The target is a type II toxin-antitoxin system toxin of the RelE/ParE family from Chloroflexota, or possibly one domain of it. The site is a mostly helical surface with a neighboring strand, and the binder is a 123-residue nanobody.

Target sequence: MTAFQLKIDASVRKRFRHIHPKHAAQIVRRLRMLKTDPRPHNSIKLKGTKSAYRLTAGEYRILYEIDYDAHVVTVFRIMHRGEGY

Starting nanobody: QVQLVETGGGLVQAGGSLRLSCAASGSNISIYAMGWFRQAPGKEREFVATITFPDGSTYYADSVKGRFTISRDNGKNMVYLQMHSLKPEDTAIYYCAAQLFGLGLAARDYDYWGQGTQVTVSS

Backbone model:
Amino acid sequence: MTAFQLKIDASVRKRFRHIHPKHAAQIVRRLRMLKTDPRPHNSIKLKGTKSAYRLTAGEYRILYEIDYDAHVVTVFRIMHRGEGY
Amino acid sequence: QVQLVETGGGLVQAGGSLRLSCAASGSNISIYAMGWFRQAPGKEREFVATITFPDGSTYYADSVKGRFTISRDNGKNMVYLQMHSLKPEDTAIYYCAAQLFGLGLAARDYDYWGQGTQVTVSS
């Protein structure tokens, strides 16, 4: 089983620095899981995209893309559940 | 903001030992790995060791395995690099670094860097 490399976009790093440690821990746990399983059963494919997905981490959602050929997961957004509804 | 402060560098004879310390400070610190890089004169910065939080998994460069040990204080953002059997090729500036996510070992995976501490190993 080949692990995926995670790439975290700069905007995600910037946002993460301001997330409360309790929520930050939940996000990190999910990100680490994506390295070995980029499609956990609670991940949802985003409509209208080739390879973008959404994964819930507590009160936050992680948006990412999978490149299976390169074995890379790119995390391009994290957002609080209440932000985009 | 996270600030990293290294201590413990100095001059030591070959075969000797040193312990480096790195303290991370700041409010609401959310860092999930801390580690060490080093840079010798005229060379690129290279990975030395990292320890991940909260699990405490450790990772070492091949050049230091069996001689260096990275460890942490329980529940604190402070790490130590215990160096034994030092060789002249270990001479370098040692930088403490920290990661927001604890996901990789490359320099680009580290979000915060200390100013470095000099380690000089004489023959």

All structures and binding effects here are model predictions, not experimental findings. Residues are numbered sequentially along each chain, not by an antibody scheme. Each variant is made from, and compared with, the parent sequence, meaning the best design so far.

Ala33Asp changes a CDR1 residue that has no steady contact with the target. The predicted effect is stronger binding, and the swap is kept. Asp33 only grazes target Arg32, while binder Phe53 gains packing on target Pro21 and binder Leu103 loses a backbone hydrogen bond to target Lys35. A negative charge may suit this arginine-rich surface even without a salt bridge.

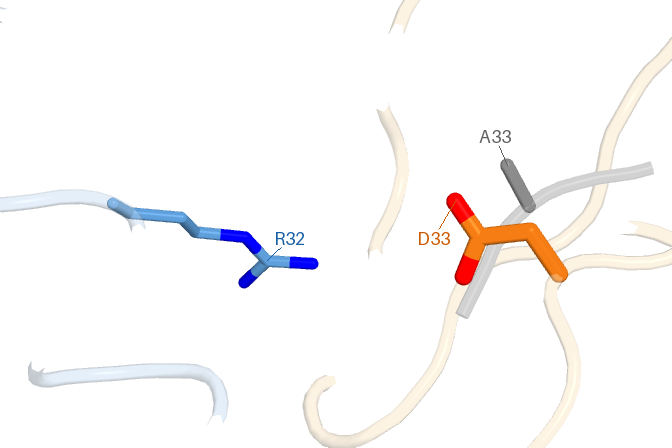
Ala33Asp near target Arg32, with the old side chain gray, the new one orange and target residues blue. In every panel, a dashed line is a polar contact in that particular model; the text counts only contacts that most of the models share.

Ser30Ile, also in CDR1, replaces a serine that just brushes target Pro21. The swap is predicted to make the nanobody bind better and joins the parent sequence. Ile30 packs against Pro21, probably because a branched hydrocarbon covers the proline ring better than a small polar group does.

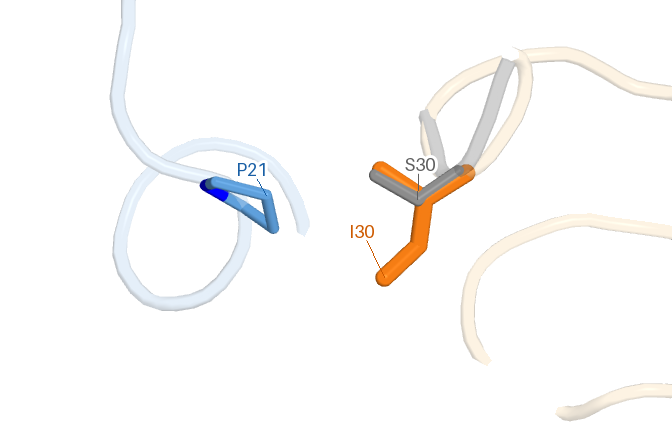
Ser30Ile beside target Pro21.

Ile30Trp and Tyr32Leu come together in CDR1, where Ile30 rests on target Pro21 and Tyr32 makes only light contact with target Arg17. In this model, the pair leaves the nanobody far worse at binding. The variant has no reliable placement on the target, so its contacts are unknown and neither swap can be singled out.

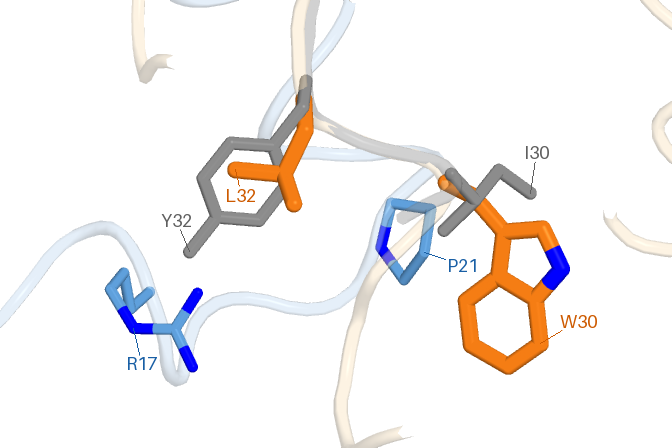
Ile30Trp and Tyr32Leu with target Arg17 and Pro21.

Tyr32Trp alone enlarges the binder ring that skims target Arg17. The variant is expected to grip the target more loosely than the parent sequence. Trp32 does pack on Arg17, so the contacts do not explain the loss.

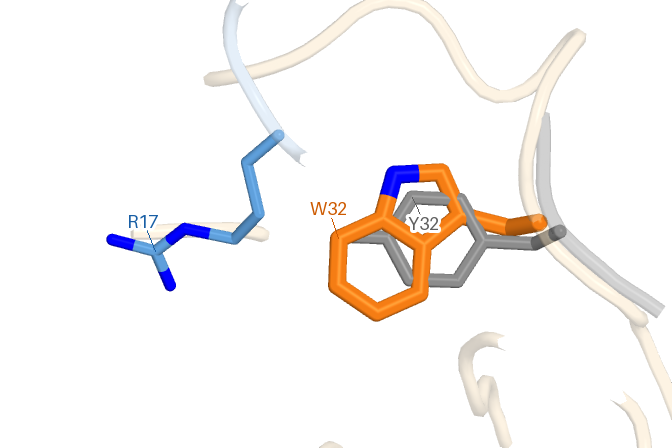
Tyr32Trp beside target Arg17.

Ile30Arg is paired with Phe53Tyr in CDR2. Binder Ile30 lies on target Pro21, and Phe53 covers target Pro21, Ala24, Ala25 and Val28, with a backbone hydrogen bond to target Arg32. In the prediction, the pair strongly disfavors binding. No dependable complex emerges. Both swaps bring polar groups to a nonpolar patch, and either could be responsible.

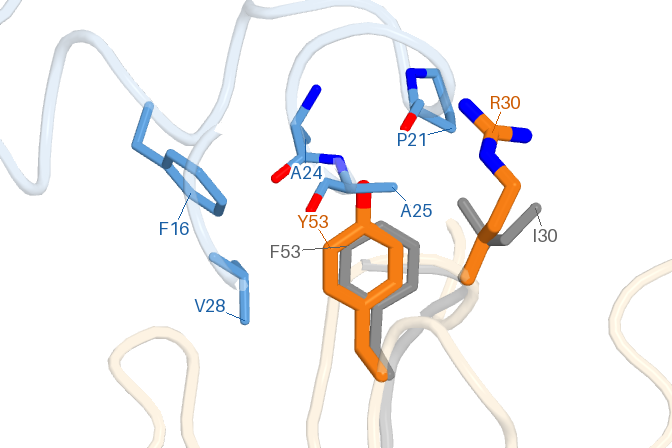
Ile30Arg and Phe53Tyr laid onto the parent's pose, with target Phe16, Pro21, Ala24, Ala25 and Val28.

Leu103Trp alters a CDR3 leucine that packs on Leu6 in the target's strand. Predicted affinity is greatly reduced. The model cannot place this variant with confidence, perhaps because the indole is too large for the space that leucine fills.

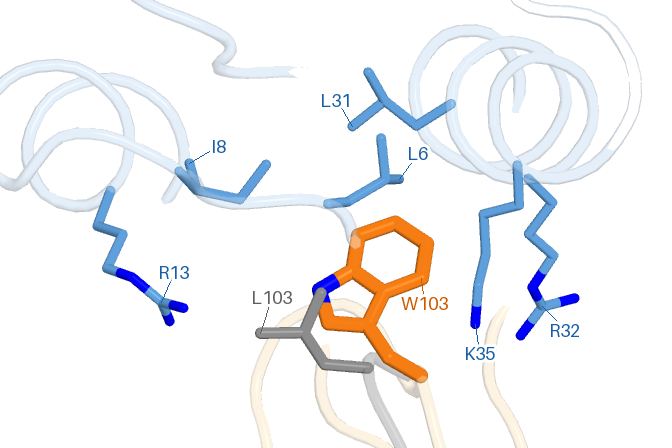
Leu103Trp among target Leu6, Ile8, Arg13, Leu31, Arg32 and Lys35.

Ser57Ile in CDR2 comes with Asp111Glu in CDR3. Ser57 has no steady target contact, and Asp111 forms a salt bridge with target Arg13. The expected effect is that binding gets stronger, and both swaps are carried forward. Ile57 still makes no lasting contact, but Glu111 bridges both Arg13 and Arg17, and binder Leu100 gains packing on Arg17. The longer reach of glutamate is a plausible reason, though this variant does not separate the two swaps.

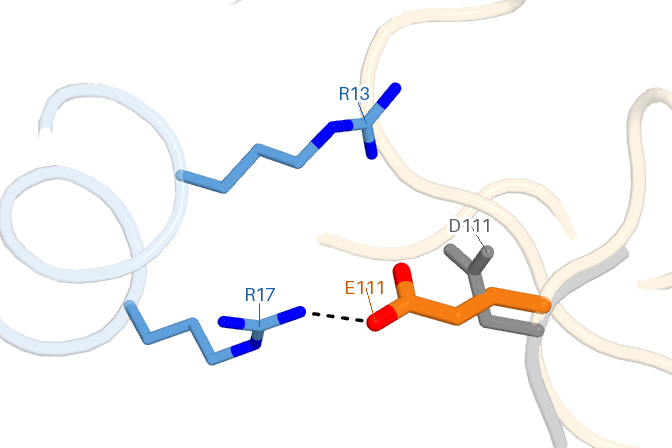
Asp111Glu with target Arg13 and Arg17.

Leu100Glu puts an acid in CDR3 where leucine packs on target Phe16 and Arg17. The swap is predicted to make the nanobody bind far worse. Glu100 forms salt bridges with target Arg13 and Arg17, but the Phe16 packing goes and binder Glu111 loses its bridge to Arg17. The new acid seems to compete for arginines that are already paired, at the cost of a hydrophobic contact.

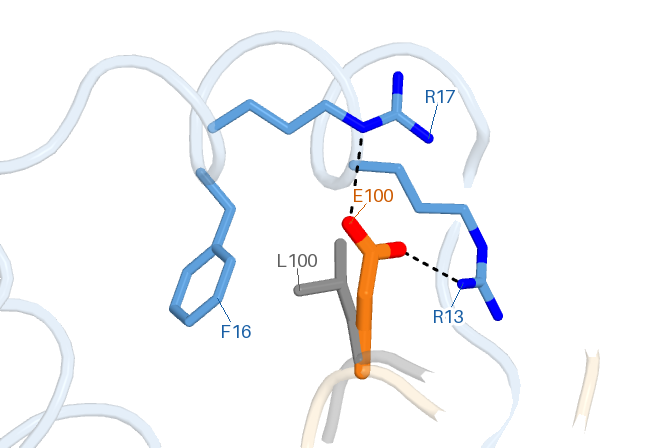
Leu100Glu with target Arg13, Phe16 and Arg17.

Pro54Leu replaces a CDR2 proline that sits against target Ala25, Val28 and Arg29. In this model, it leaves the binder much poorer at binding. Leu54 touches the same three residues, so the contacts offer no explanation. Proline's rigid ring may be needed to shape the loop.

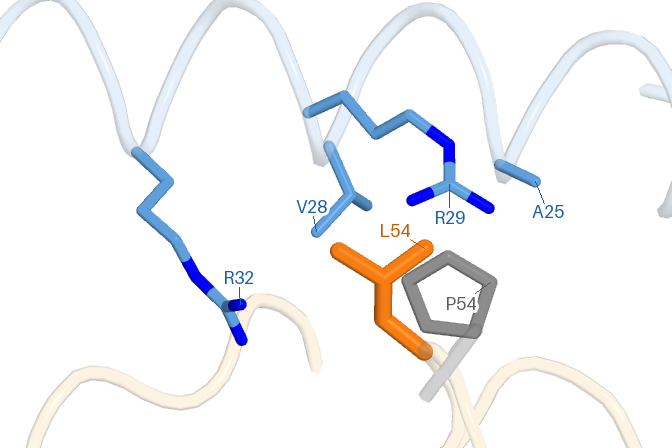
Pro54Leu with target Ala25, Val28, Arg29 and Arg32.

Ile31Leu in CDR1 is combined with Leu100Glu. Both original side chains pack on target Phe16 and Arg17, and Ile31 also reaches target Pro21. The variant is expected to hold the target far more loosely than the parent sequence. Binder Leu31 keeps those contacts, while Glu100 again pairs with Arg13 and Arg17 and Glu111 loses Arg17. Binder Phe53 comes off Pro21, and Leu103 regains its backbone bond to target Lys35. Leu100Glu causes a large drop by itself, so the effect of Ile31Leu is unresolved.

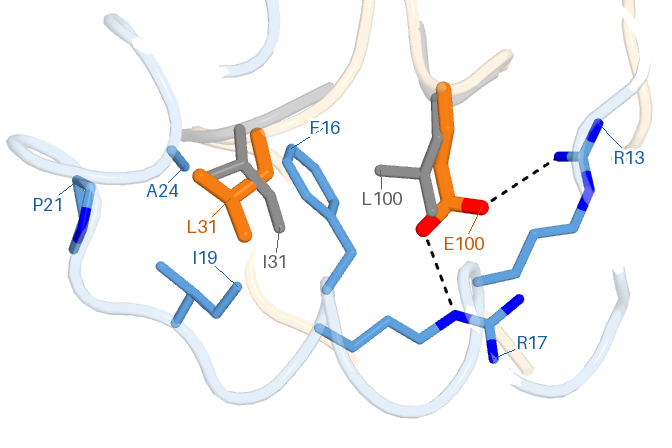
Ile31Leu and Leu100Glu with target Arg13, Phe16, Arg17, Ile19, Pro21 and Ala24.

Glu111Lys reverses the charge of the binder residue that bridges target Arg13 and Arg17. The swap is computed to disfavor binding heavily. Lys111 has no steady target contact, and binder Leu100 loses its packing on Arg17. The two arginines presumably repel the lysine.

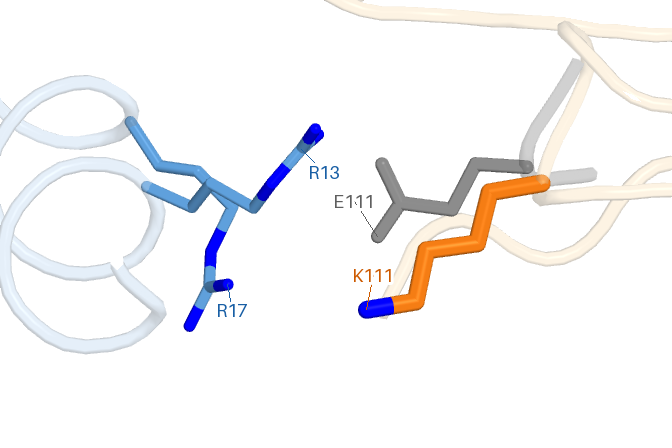
Glu111Lys with target Arg13 and Arg17.

Asp55Glu in CDR2 and Glu111Asp lengthen one binder acid and shorten another. Asp55 forms salt bridges with target Arg29 and Arg32, and Glu111 with target Arg13 and Arg17. Modelled affinity is reduced. Glu55 keeps both partners, but Asp111 holds only Arg13, and binder Leu100 slips off Arg17. This fits a need for length at position 111, although Asp55Glu may contribute.

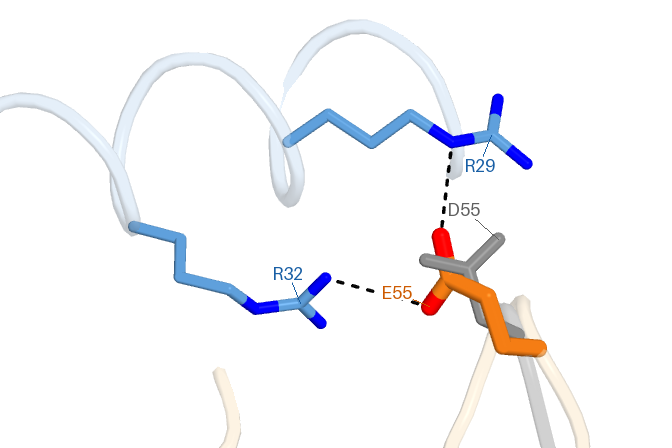
Asp55Glu with target Arg29 and Arg32.

Glu111Gln keeps the length of the side chain paired with target Arg13 and Arg17 but removes its charge. The predicted effect is much weaker binding. Gln111 hardly reaches Arg13, and binder Leu100 again loses Arg17. Together with the lysine variant, this suggests that the position depends on a negative charge.

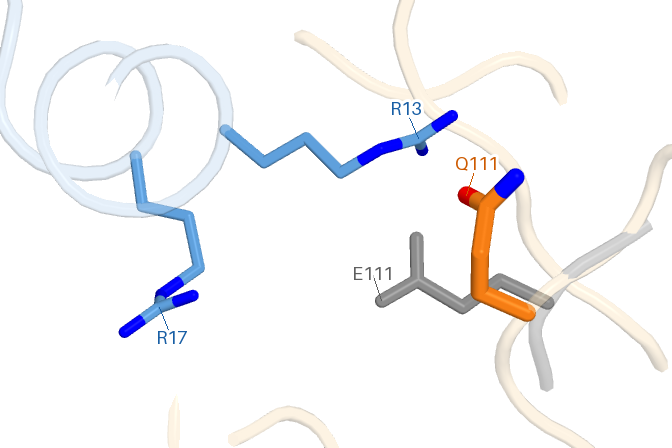
Glu111Gln with target Arg13 and Arg17.

Pro54Lys puts a long, basic side chain in place of the proline lying on target Ala25, Val28 and Arg29. The nanobody is predicted to bind far worse. No trustworthy pose is found. Since leucine also fares badly here, loss of the proline ring may be the shared cause, with repulsion from nearby target arginines possibly adding to it.

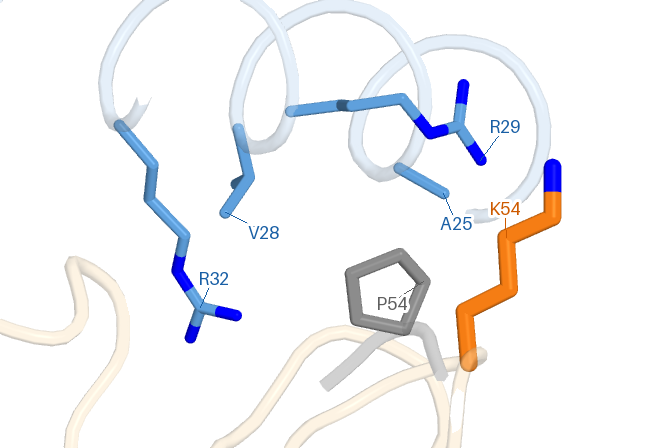
Pro54Lys with target Ala25, Val28, Arg29 and Arg32.

Leu100Ser shrinks the binder side chain that covers target Phe16 and Arg17. In this model, the binder ends up far worse at binding. Ser100 still touches Phe16 but not Arg17, binder Phe101 loses packing on target Arg13, and Glu111 loses its Arg17 bridge. New contacts, from binder Ser27 to the Arg17 backbone and from binder Ile31 to target Ala24, do not compensate. As with glutamate, a polar residue seems a poor substitute for leucine's hydrophobic bulk.

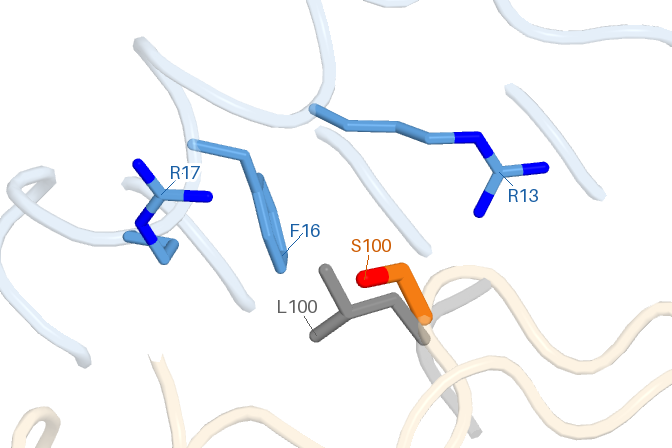
Leu100Ser with target Arg13, Phe16 and Arg17.

Gly102Glu adds a side chain to a CDR3 position that only grazes target Lys35. The variant is expected to grip more tightly and becomes the parent sequence. Glu102 packs on target Val28, forms a salt bridge with target Arg32 and makes a backbone hydrogen bond to Lys35, while binder Leu100 loses its packing on Arg17. Unlike Glu100, this acid gives up no hydrophobic side chain, which may be why it helps.

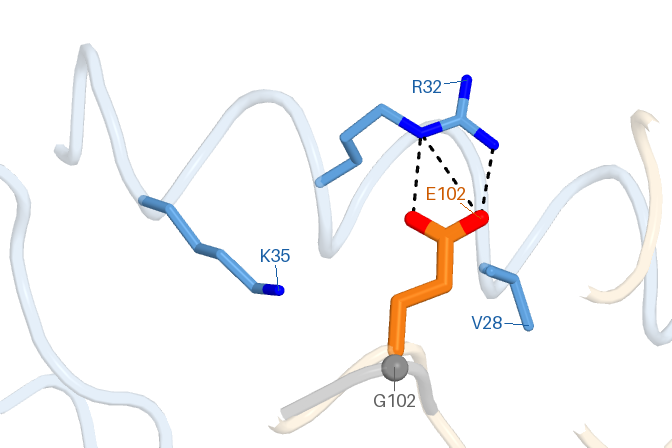
Gly102Glu with target Val28, Arg32 and Lys35.

Phe101Pro removes a CDR3 aromatic ring that packs on target Ile8, Phe16 and Leu31. The swap is predicted to disfavor binding. Pro101 touches target Phe16 and Val28 but not Ile8 or Leu31, and binder Glu102 leaves Val28. Binder Phe53 gains a backbone hydrogen bond to target Arg32, Ile57 packs on that arginine, and Leu100 packs on target Arg13. These gains probably cannot replace the reach of the phenyl ring into the hydrophobic patch.

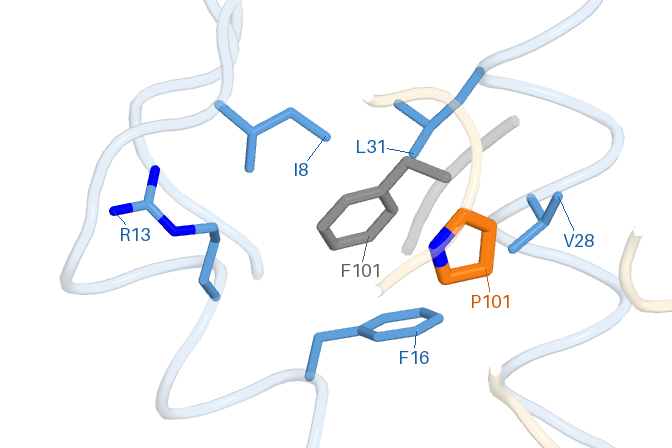
Phe101Pro with target Ile8, Arg13, Phe16, Val28 and Leu31.

The best design carries Ser30Ile, Ala33Asp, Ser57Ile, Gly102Glu and Asp111Glu. It is predicted to bind far better than the starting nanobody, and its interface is modelled with confidence.

Final nanobody: QVQLVETGGGLVQAGGSLRLSCAASGSNIIIYDMGWFRQAPGKEREFVATITFPDGITYYADSVKGRFTISRDNGKNMVYLQMHSLKPEDTAIYYCAAQLFELGLAARDYEYWGQGTQVTVSS

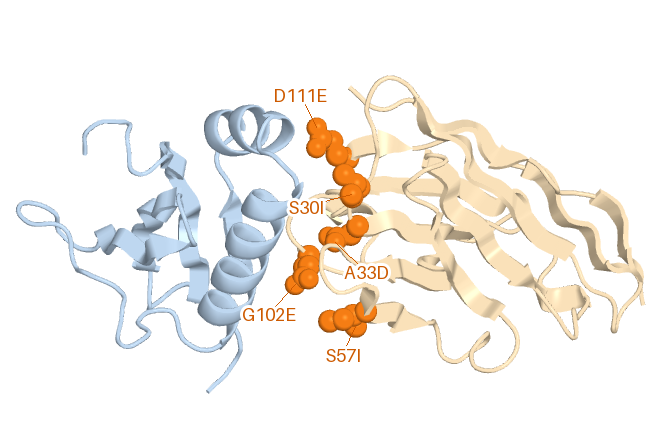
The final complex, with the target pale blue, the binder pale orange and side chains that differ from the start as orange spheres.

The predictions favor a binder that covers this target's nonpolar surface and sets acids against its arginines. In CDR3, Leu100 lies on target Phe16, Phe101 on target Ile8, Phe16 and Leu31, and Leu103 on target Leu6. Binder Ile30, Ile31, Phe53 and Pro54 cover the helical surface from target Phe16 to Arg29. The favored acids are Glu111 for target Arg13 and Arg17, Asp55 for target Arg29 and Arg32, and Glu102 for Arg32, with Asp33 nearby. The predictions argue against a neutral or positive residue at binder position 111, polar residues at 100, tryptophan at 32 or 103, proline at 101, and replacing Pro54. An added acid appears useful where it takes over from glycine or alanine, and costly where it displaces a well-packed leucine.